User: The target is a DUF1667 domain-containing protein from Eubacteriaceae: MVREKSLICVVCPKGCKISIIKKDGDHIIKGNACSRGEVYAIDEYTAPKRIITTTIKVENSPQSVTSVKTTSGVPKDDIFAIMNIINKTTIKSPCTVGDIVLKNIGNSGADLIVTRNSTSQ
The starting nanobody is: QVQLQESGGGSVQAGGSLTLSCAASGYTSIIQASGWFRQAPGKENEGVAAIEVVDGRTTYADSVKGRFTISRDNAKDTVYLRMNSLKPEDTAIYYCASANAQDLELDDVDYWGQGTQVTVSS

Predicted structure:
Amino acid sequence: MVREKSLICVVCPKGCKISIIKKDGDHIIKGNACSRGEVYAIDEYTAPKRIITTTIKVENSPQSVTSVKTTSGVPKDDIFAIMNIINKTTIKSPCTVGDIVLKNIGNSGADLIVTRNSTSQ
Amino acid sequence: QVQLQESGGGSVQAGGSLTLSCAASGYTSIIQASGWFRQAPGKENEGVAAIEVVDGRTTYADSVKGRFTISRDNAKDTVYLRMNSLKPEDTAIYYCASANAQDLELDDVDYWGQGTQVTVSS
């Protein structure tokens, strides 16, 4: 599958706009003025950190789930390990936005926090 | 802010059928692609099926082509995965996913569902 993304290189003051095209496991980099821009683009594309925003099961509530997120980005290679931890976790109502469900989830350095209030039954 | 809620999981005999649903709520107009990932115990995750909201283009993992069908009800903001001819190797936790981008790649996923178990016994 061919896929294109754009980003701004911050390696030097030029601020080159770089396009990254992924084709069958290969990366094609365009717009970089130097090899450092190429390395930067590959690193940003292949190892991005992402905030995980998801739902979690809630006991003793009119809704069966509520919303949670990680407090900071996690490496993409850890997403499913963290999703599996969340899938196996059930929290109890009531819960309030900002409540910490799990600290340092999956040794990611991020906490998992509630982002939607859930009331008890 | 988008919330995804999965339903329809459960246990079924090999050869049977299940339909998973993923209802989106909140600011759903930003969703451009939706779909399903799965992870079996001890195995790596796998993209299963994806659908683009605007043009309805679908993609499938080779392991499910011809057996699974993804569809979207735009009025309900709900994505369905109809799973036919189920095999024991389809046993996994299925995660609904959506992205604000056209492609549903793992690192583009913006919102995840809670995961629903599908178990196929022989």
Where do they meet?

Reply: Numbering each chain sequentially, the binder's framework lies along the target's T53 to T55 strand and against helical residues I79, F80, M83 and N87. Its CDR3 loop faces a basic patch formed by target R3, K5, R50 and K76. All structures and outcomes here are computed, and none has been checked by experiment.

User: What do the binder swaps D103->P and V109->A do?

Reply: This mutant is predicted to bind far worse. In CDR3, D103 grazes the target's first residues and V109 hydrogen-bonds to the backbone of target R50. Afterwards no reliable pose emerges. Proline may distort the loop, but the two effects can't be separated.

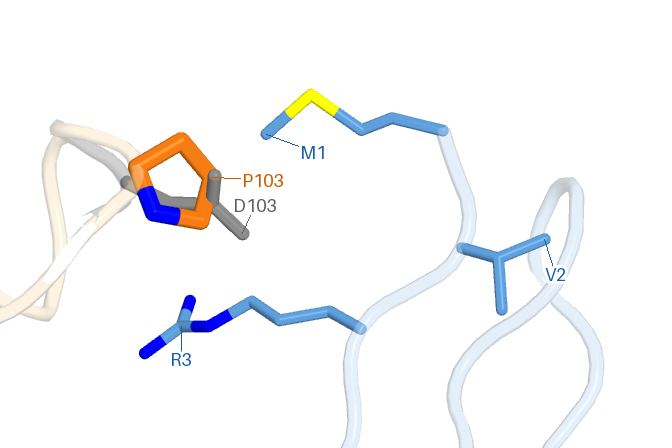
D103->P overlaid on the earlier pose near target M1, V2 and R3, with the old side chain gray, the new one orange and target residues blue. Dashes in these pictures mark polar contacts in a single prediction; some don't hold up in repeat predictions, and the text doesn't count them.

User: And D108->G with V109->A?

Reply: Again, predicted binding is much worse, and the binder's placement is uncertain. Glycine removes D108's salt bridges to target R3 and K5 and may loosen the loop, though the shared V109->A could be responsible.

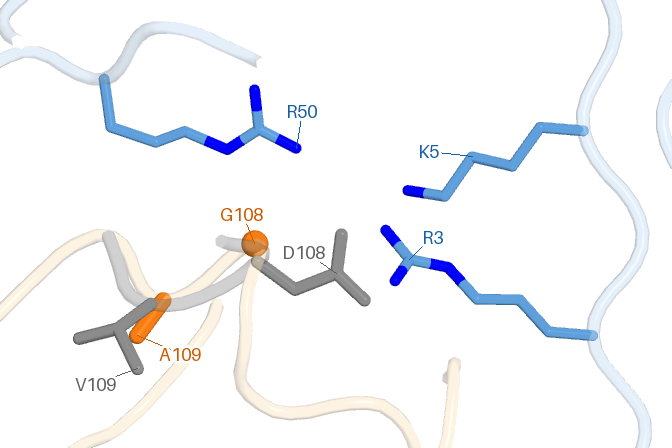
D108->G and V109->A with target R3, K5 and R50.

User: What about D110->L?

Reply: It is predicted to bind better and becomes the working design. This CDR3 position gives up a salt bridge to target R50, and leucine only brushes target T53. Binder N100 gains a hydrogen bond to the backbone of target I8, while D108 loses target R3. The gain may therefore come from the loop resettling.

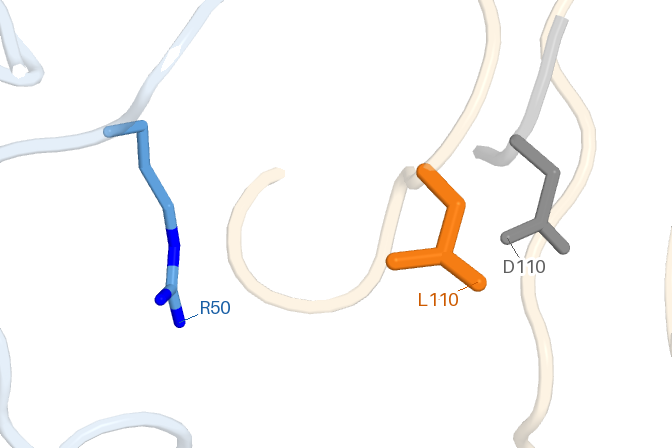
D110->L beside target R50.

User: Suppose L110->T and Y111->W come next?

Reply: The mutant is predicted to bind far worse. Position 110 still skims target T53, and 111 still rests against it. However, framework Y95 and Q114 lose their packing on target N87 and V65, respectively. The bulkier tryptophan might shift the binder, but threonine could contribute too.

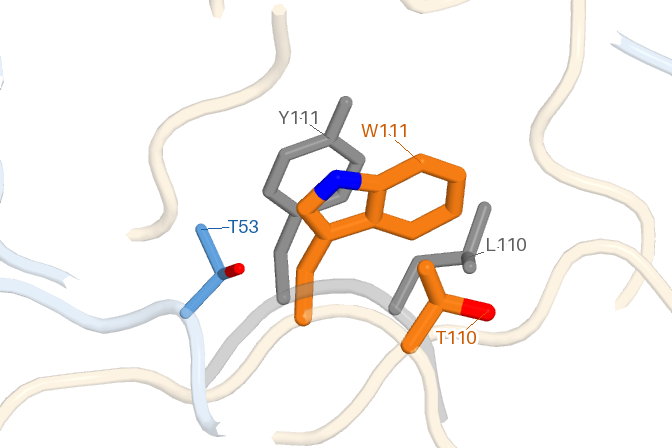
L110->T and Y111->W near target T53.

User: How do N100->E and D108->E fare?

Reply: Together they are predicted to bind better, and both join L110 in the working design. N100's bond to target I8 and D108's salt bridge to target K5 disappear, and neither glutamate makes a lasting contact. Binder D107, though, gains a salt bridge to target R50. That may explain the improvement, without showing which swap causes it.

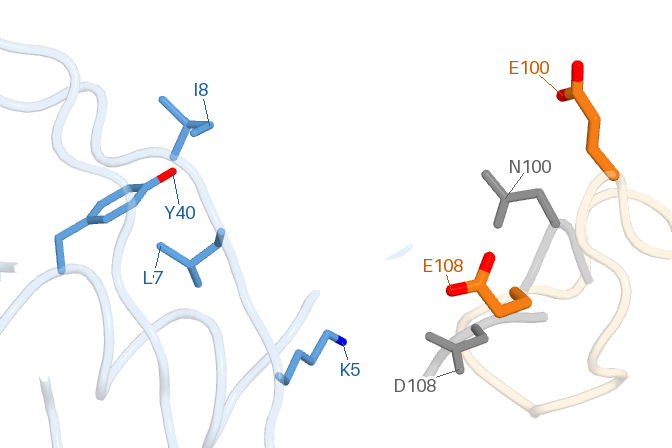
N100->E and D108->E with target K5, L7, I8 and Y40.

User: What happens with L106->Y and D107->G?

Reply: Predicted binding is far worse. In the working design, CDR3's L106 nestles against target K76 and F80, while D107 holds target R50 by a backbone hydrogen bond as well as the salt bridge. With one enlarged and the other stripped of its side chain, no dependable pose remains.

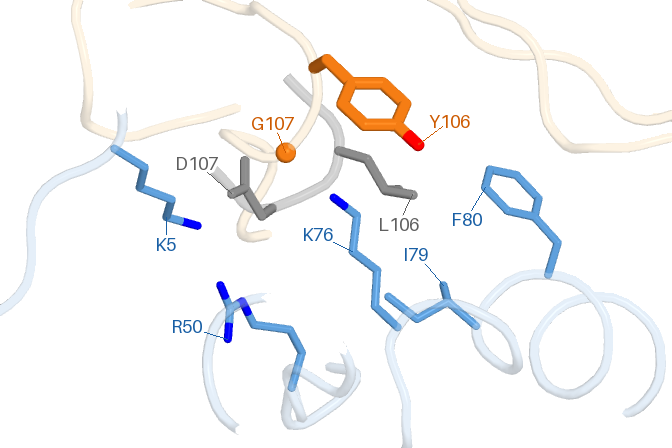
L106->Y and D107->G overlaid on the earlier pose, with target K5, R50, K76, I79 and F80.

User: And A99->S with L110->D?

Reply: This pair is predicted to bind worse. CDR3 position 99 has no stable target contact either way, and aspartate at 110, like leucine, only grazes target T53. D107's salt bridge to target R50 is lost, suggesting an indirect effect on the loop.

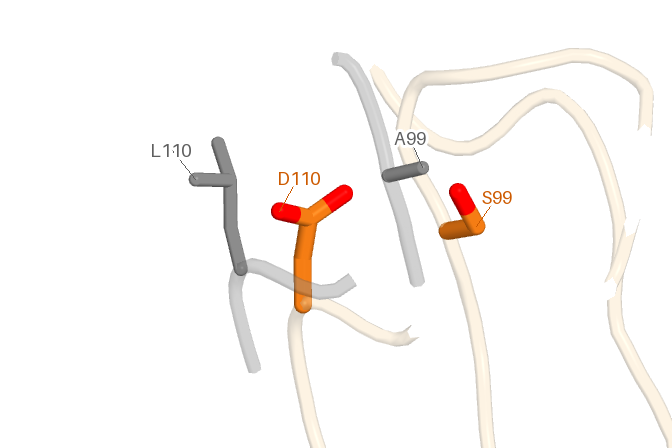
A99->S and L110->D, with no target residue close enough to draw.

User: What about E105->D with D107->Y?

Reply: The prediction is for much worse binding, with no settled pose. E105 in CDR3 makes only glancing contact with target R3, so replacing D107's charge with a large ring is the likelier cause, though it isn't isolated here.

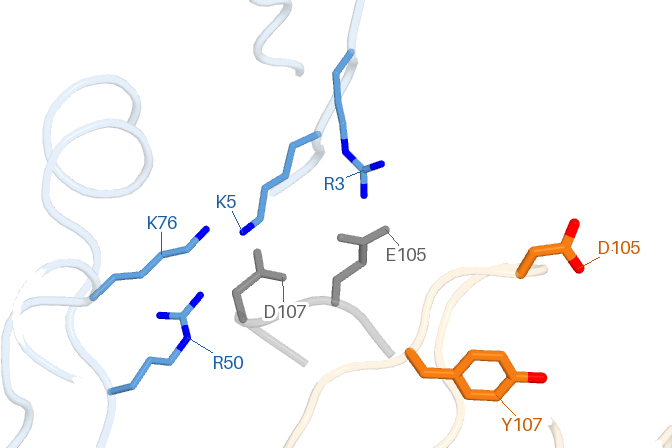
E105->D and D107->Y overlaid on the earlier pose, with target R3, K5, R50 and K76.

User: What does D107->S do alone?

Reply: It is predicted to bind far worse. Serine keeps the backbone hydrogen bond to target R50 but cannot form the salt bridge, and framework Q3 no longer packs against target T55. The backbone bond apparently isn't enough.

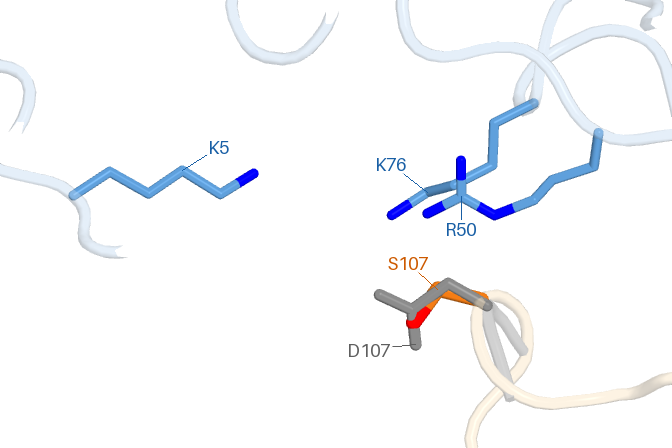
D107->S with target K5, R50 and K76.

User: How about L106->D?

Reply: Binding is predicted to be far worse. Leucine's packing against target K76 and F80 gives way to an uncertain pose. Despite the nearby lysine, a short, charged side chain probably cannot cover this greasy surface.

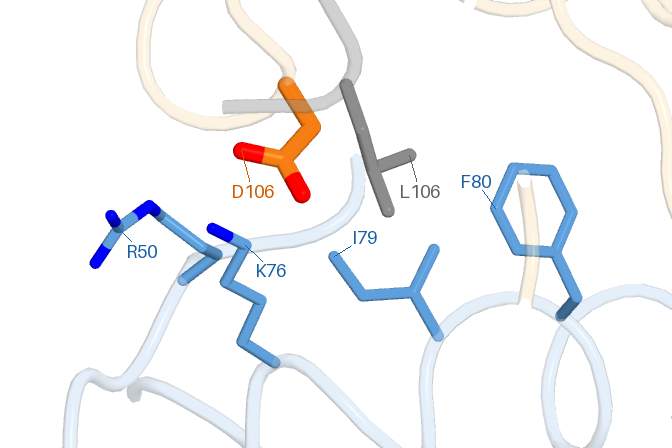
L106->D with target R50, K76, I79 and F80.

User: And the opposite charge, L106->K?

Reply: That too is predicted to bind far worse, without a trustworthy pose. Lysine puts positive charge near target K76. Since both charges fare badly, leucine's hydrophobic fit is probably what counts.

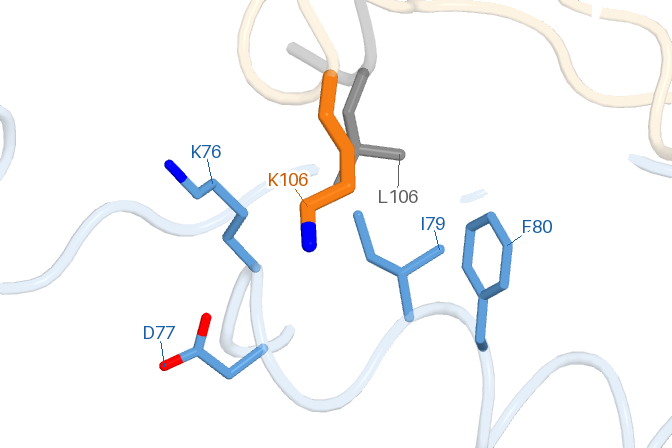
L106->K with target K76, D77, I79 and F80.

User: What does D107->R give?

Reply: Far worse predicted binding, and no clear placement. A bulky positive side chain replaces the partner of target R50 and would probably be repelled by this basic patch.

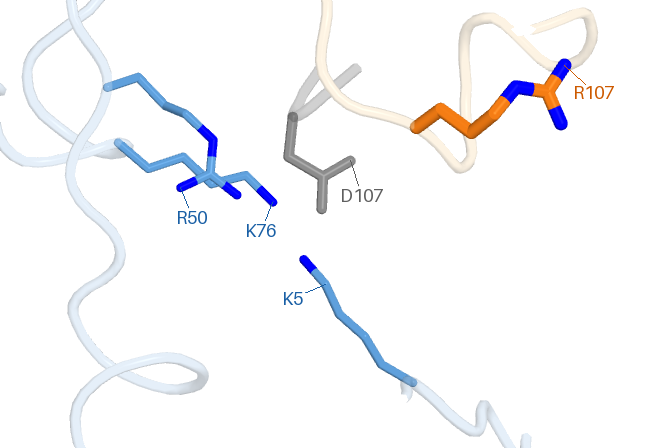
D107->R overlaid on the earlier pose, with target K5, R50 and K76.

User: What about Y111->F?

Reply: It is predicted to bind about as well, and the working design keeps tyrosine. Either ring leans on target T53, so the hydroxyl of this CDR3 residue seems dispensable.

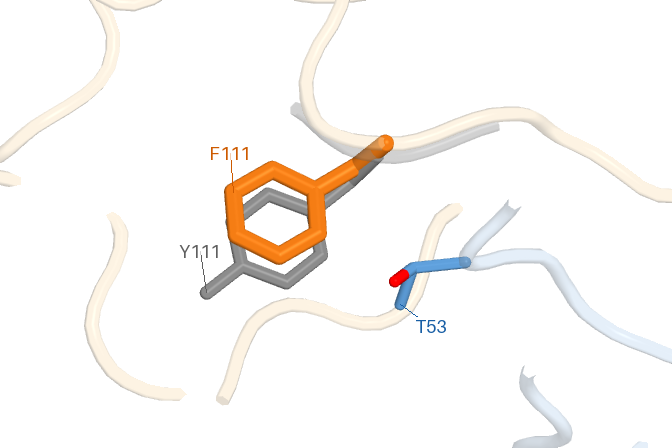
Y111->F beside target T53.

User: How does D107->T fare?

Reply: This mutant is predicted to bind far worse and finds no convincing pose. Threonine is near aspartate in size but branched and neutral, so it cannot pair charges with target R50.

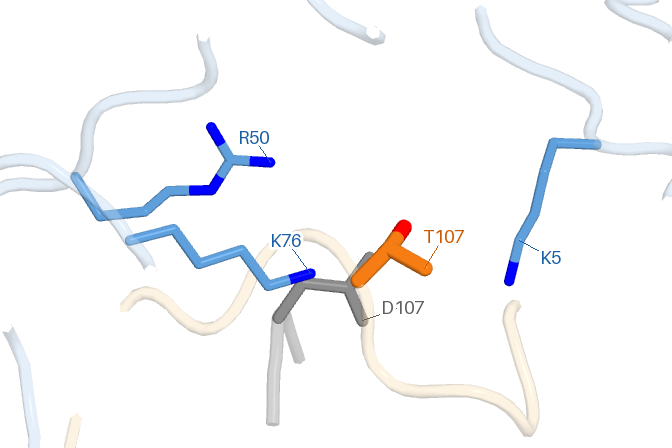
D107->T with target K5, R50 and K76.

User: And D107->N with Y111->L?

Reply: Predicted binding is much worse, and the pose is unresolved. Asparagine keeps aspartate's shape without its charge for target R50, while leucine removes the ring on target T53. This fits a need for charge at 107, but either swap could contribute.

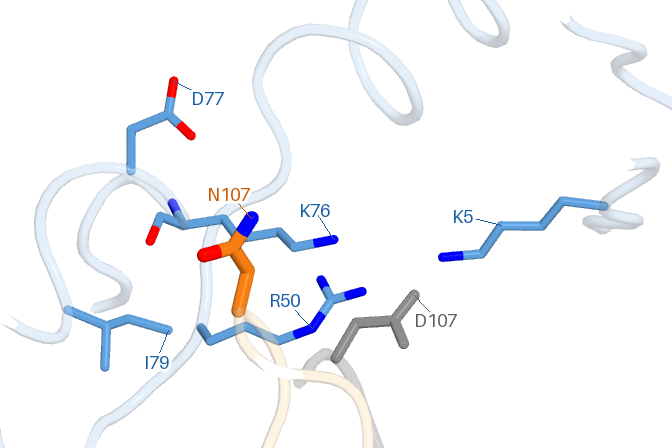
D107->N overlaid on the earlier pose, with target K5, R50, K76, D77 and I79.

User: What about the binder's D55->L with A99->S?

Reply: They are predicted to bind far worse. Neither position 55, in CDR2, nor 99 touches the target steadily before or after, yet D107's salt bridge to target R50 disappears. It also goes in the earlier mutant carrying A99->S, but the contacts don't reveal why.

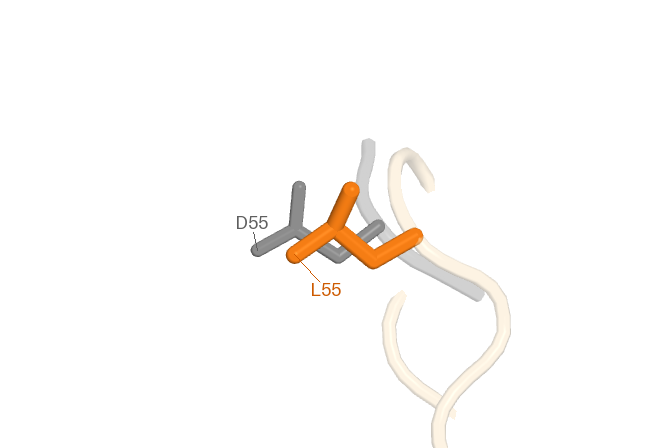
D55->L, with no target residue close enough to draw.

User: And L110->D by itself?

Reply: It is predicted to bind worse. In place of leucine's light touch on target T53, aspartate forms a salt bridge to target R50, while D107 loses its own. The two acids may compete here, with the bridge from 107 the more useful.

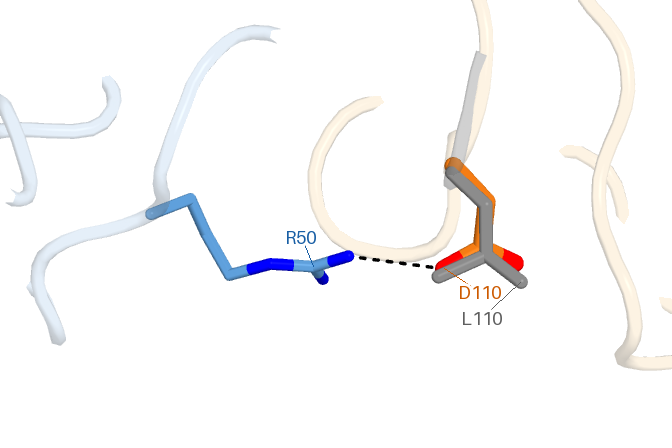
L110->D beside target R50.

User: Which design comes out best overall?

Reply: The working design carrying N100->E, D108->E and D110->L. It is predicted to bind far better than the start, with moderate confidence in the modelled interface. Its sequence is: QVQLQESGGGSVQAGGSLTLSCAASGYTSIIQASGWFRQAPGKENEGVAAIEVVDGRTTYADSVKGRFTISRDNAKDTVYLRMNSLKPEDTAIYYCASAEAQDLELDEVLYWGQGTQVTVSS

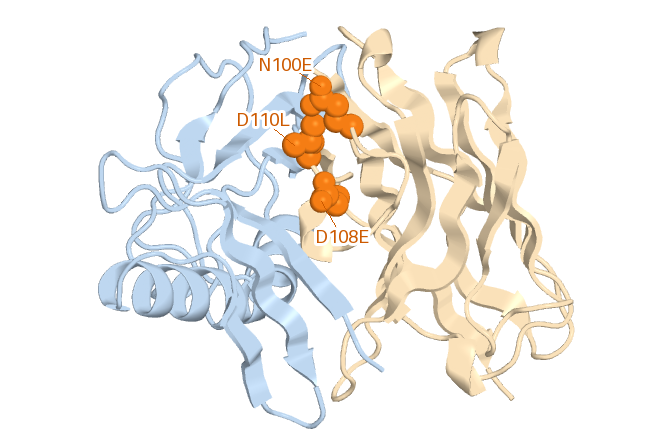
The final complex, with the target pale blue, the binder pale orange and the side chains that differ from the start as orange spheres.

User: So what does this target want from a binder?

Reply: The predictions favor a broad framework contact backed by a few CDR3 side chains. Binder W112 pairs its backbone with target T53 and packs against T54, I79, F80 and M83. Binder F37, Q39, N45 and Y95 surround target F80, while Q3 to Q5 and G113 to G115 add hydrogen bonds. These framework positions are never swapped, so their importance is inferred from contacts alone.

In CDR3, the predictions favor leucine at 106 against target K76 and F80, aspartate at 107 for target R50, and tyrosine or phenylalanine at 111 on target T53. They also prefer leucine to aspartate at 110, and glutamates at 100 and 108 as a pair, although those make no steady contact.

Avoid charge at 106, neutral or positive residues at 107, and aspartate at 110. Be wary of V109->A, A99->S and Y111->W, each seen only in unfavorable pairs. On this basic patch, the placement of a salt bridge appears to matter more than adding others.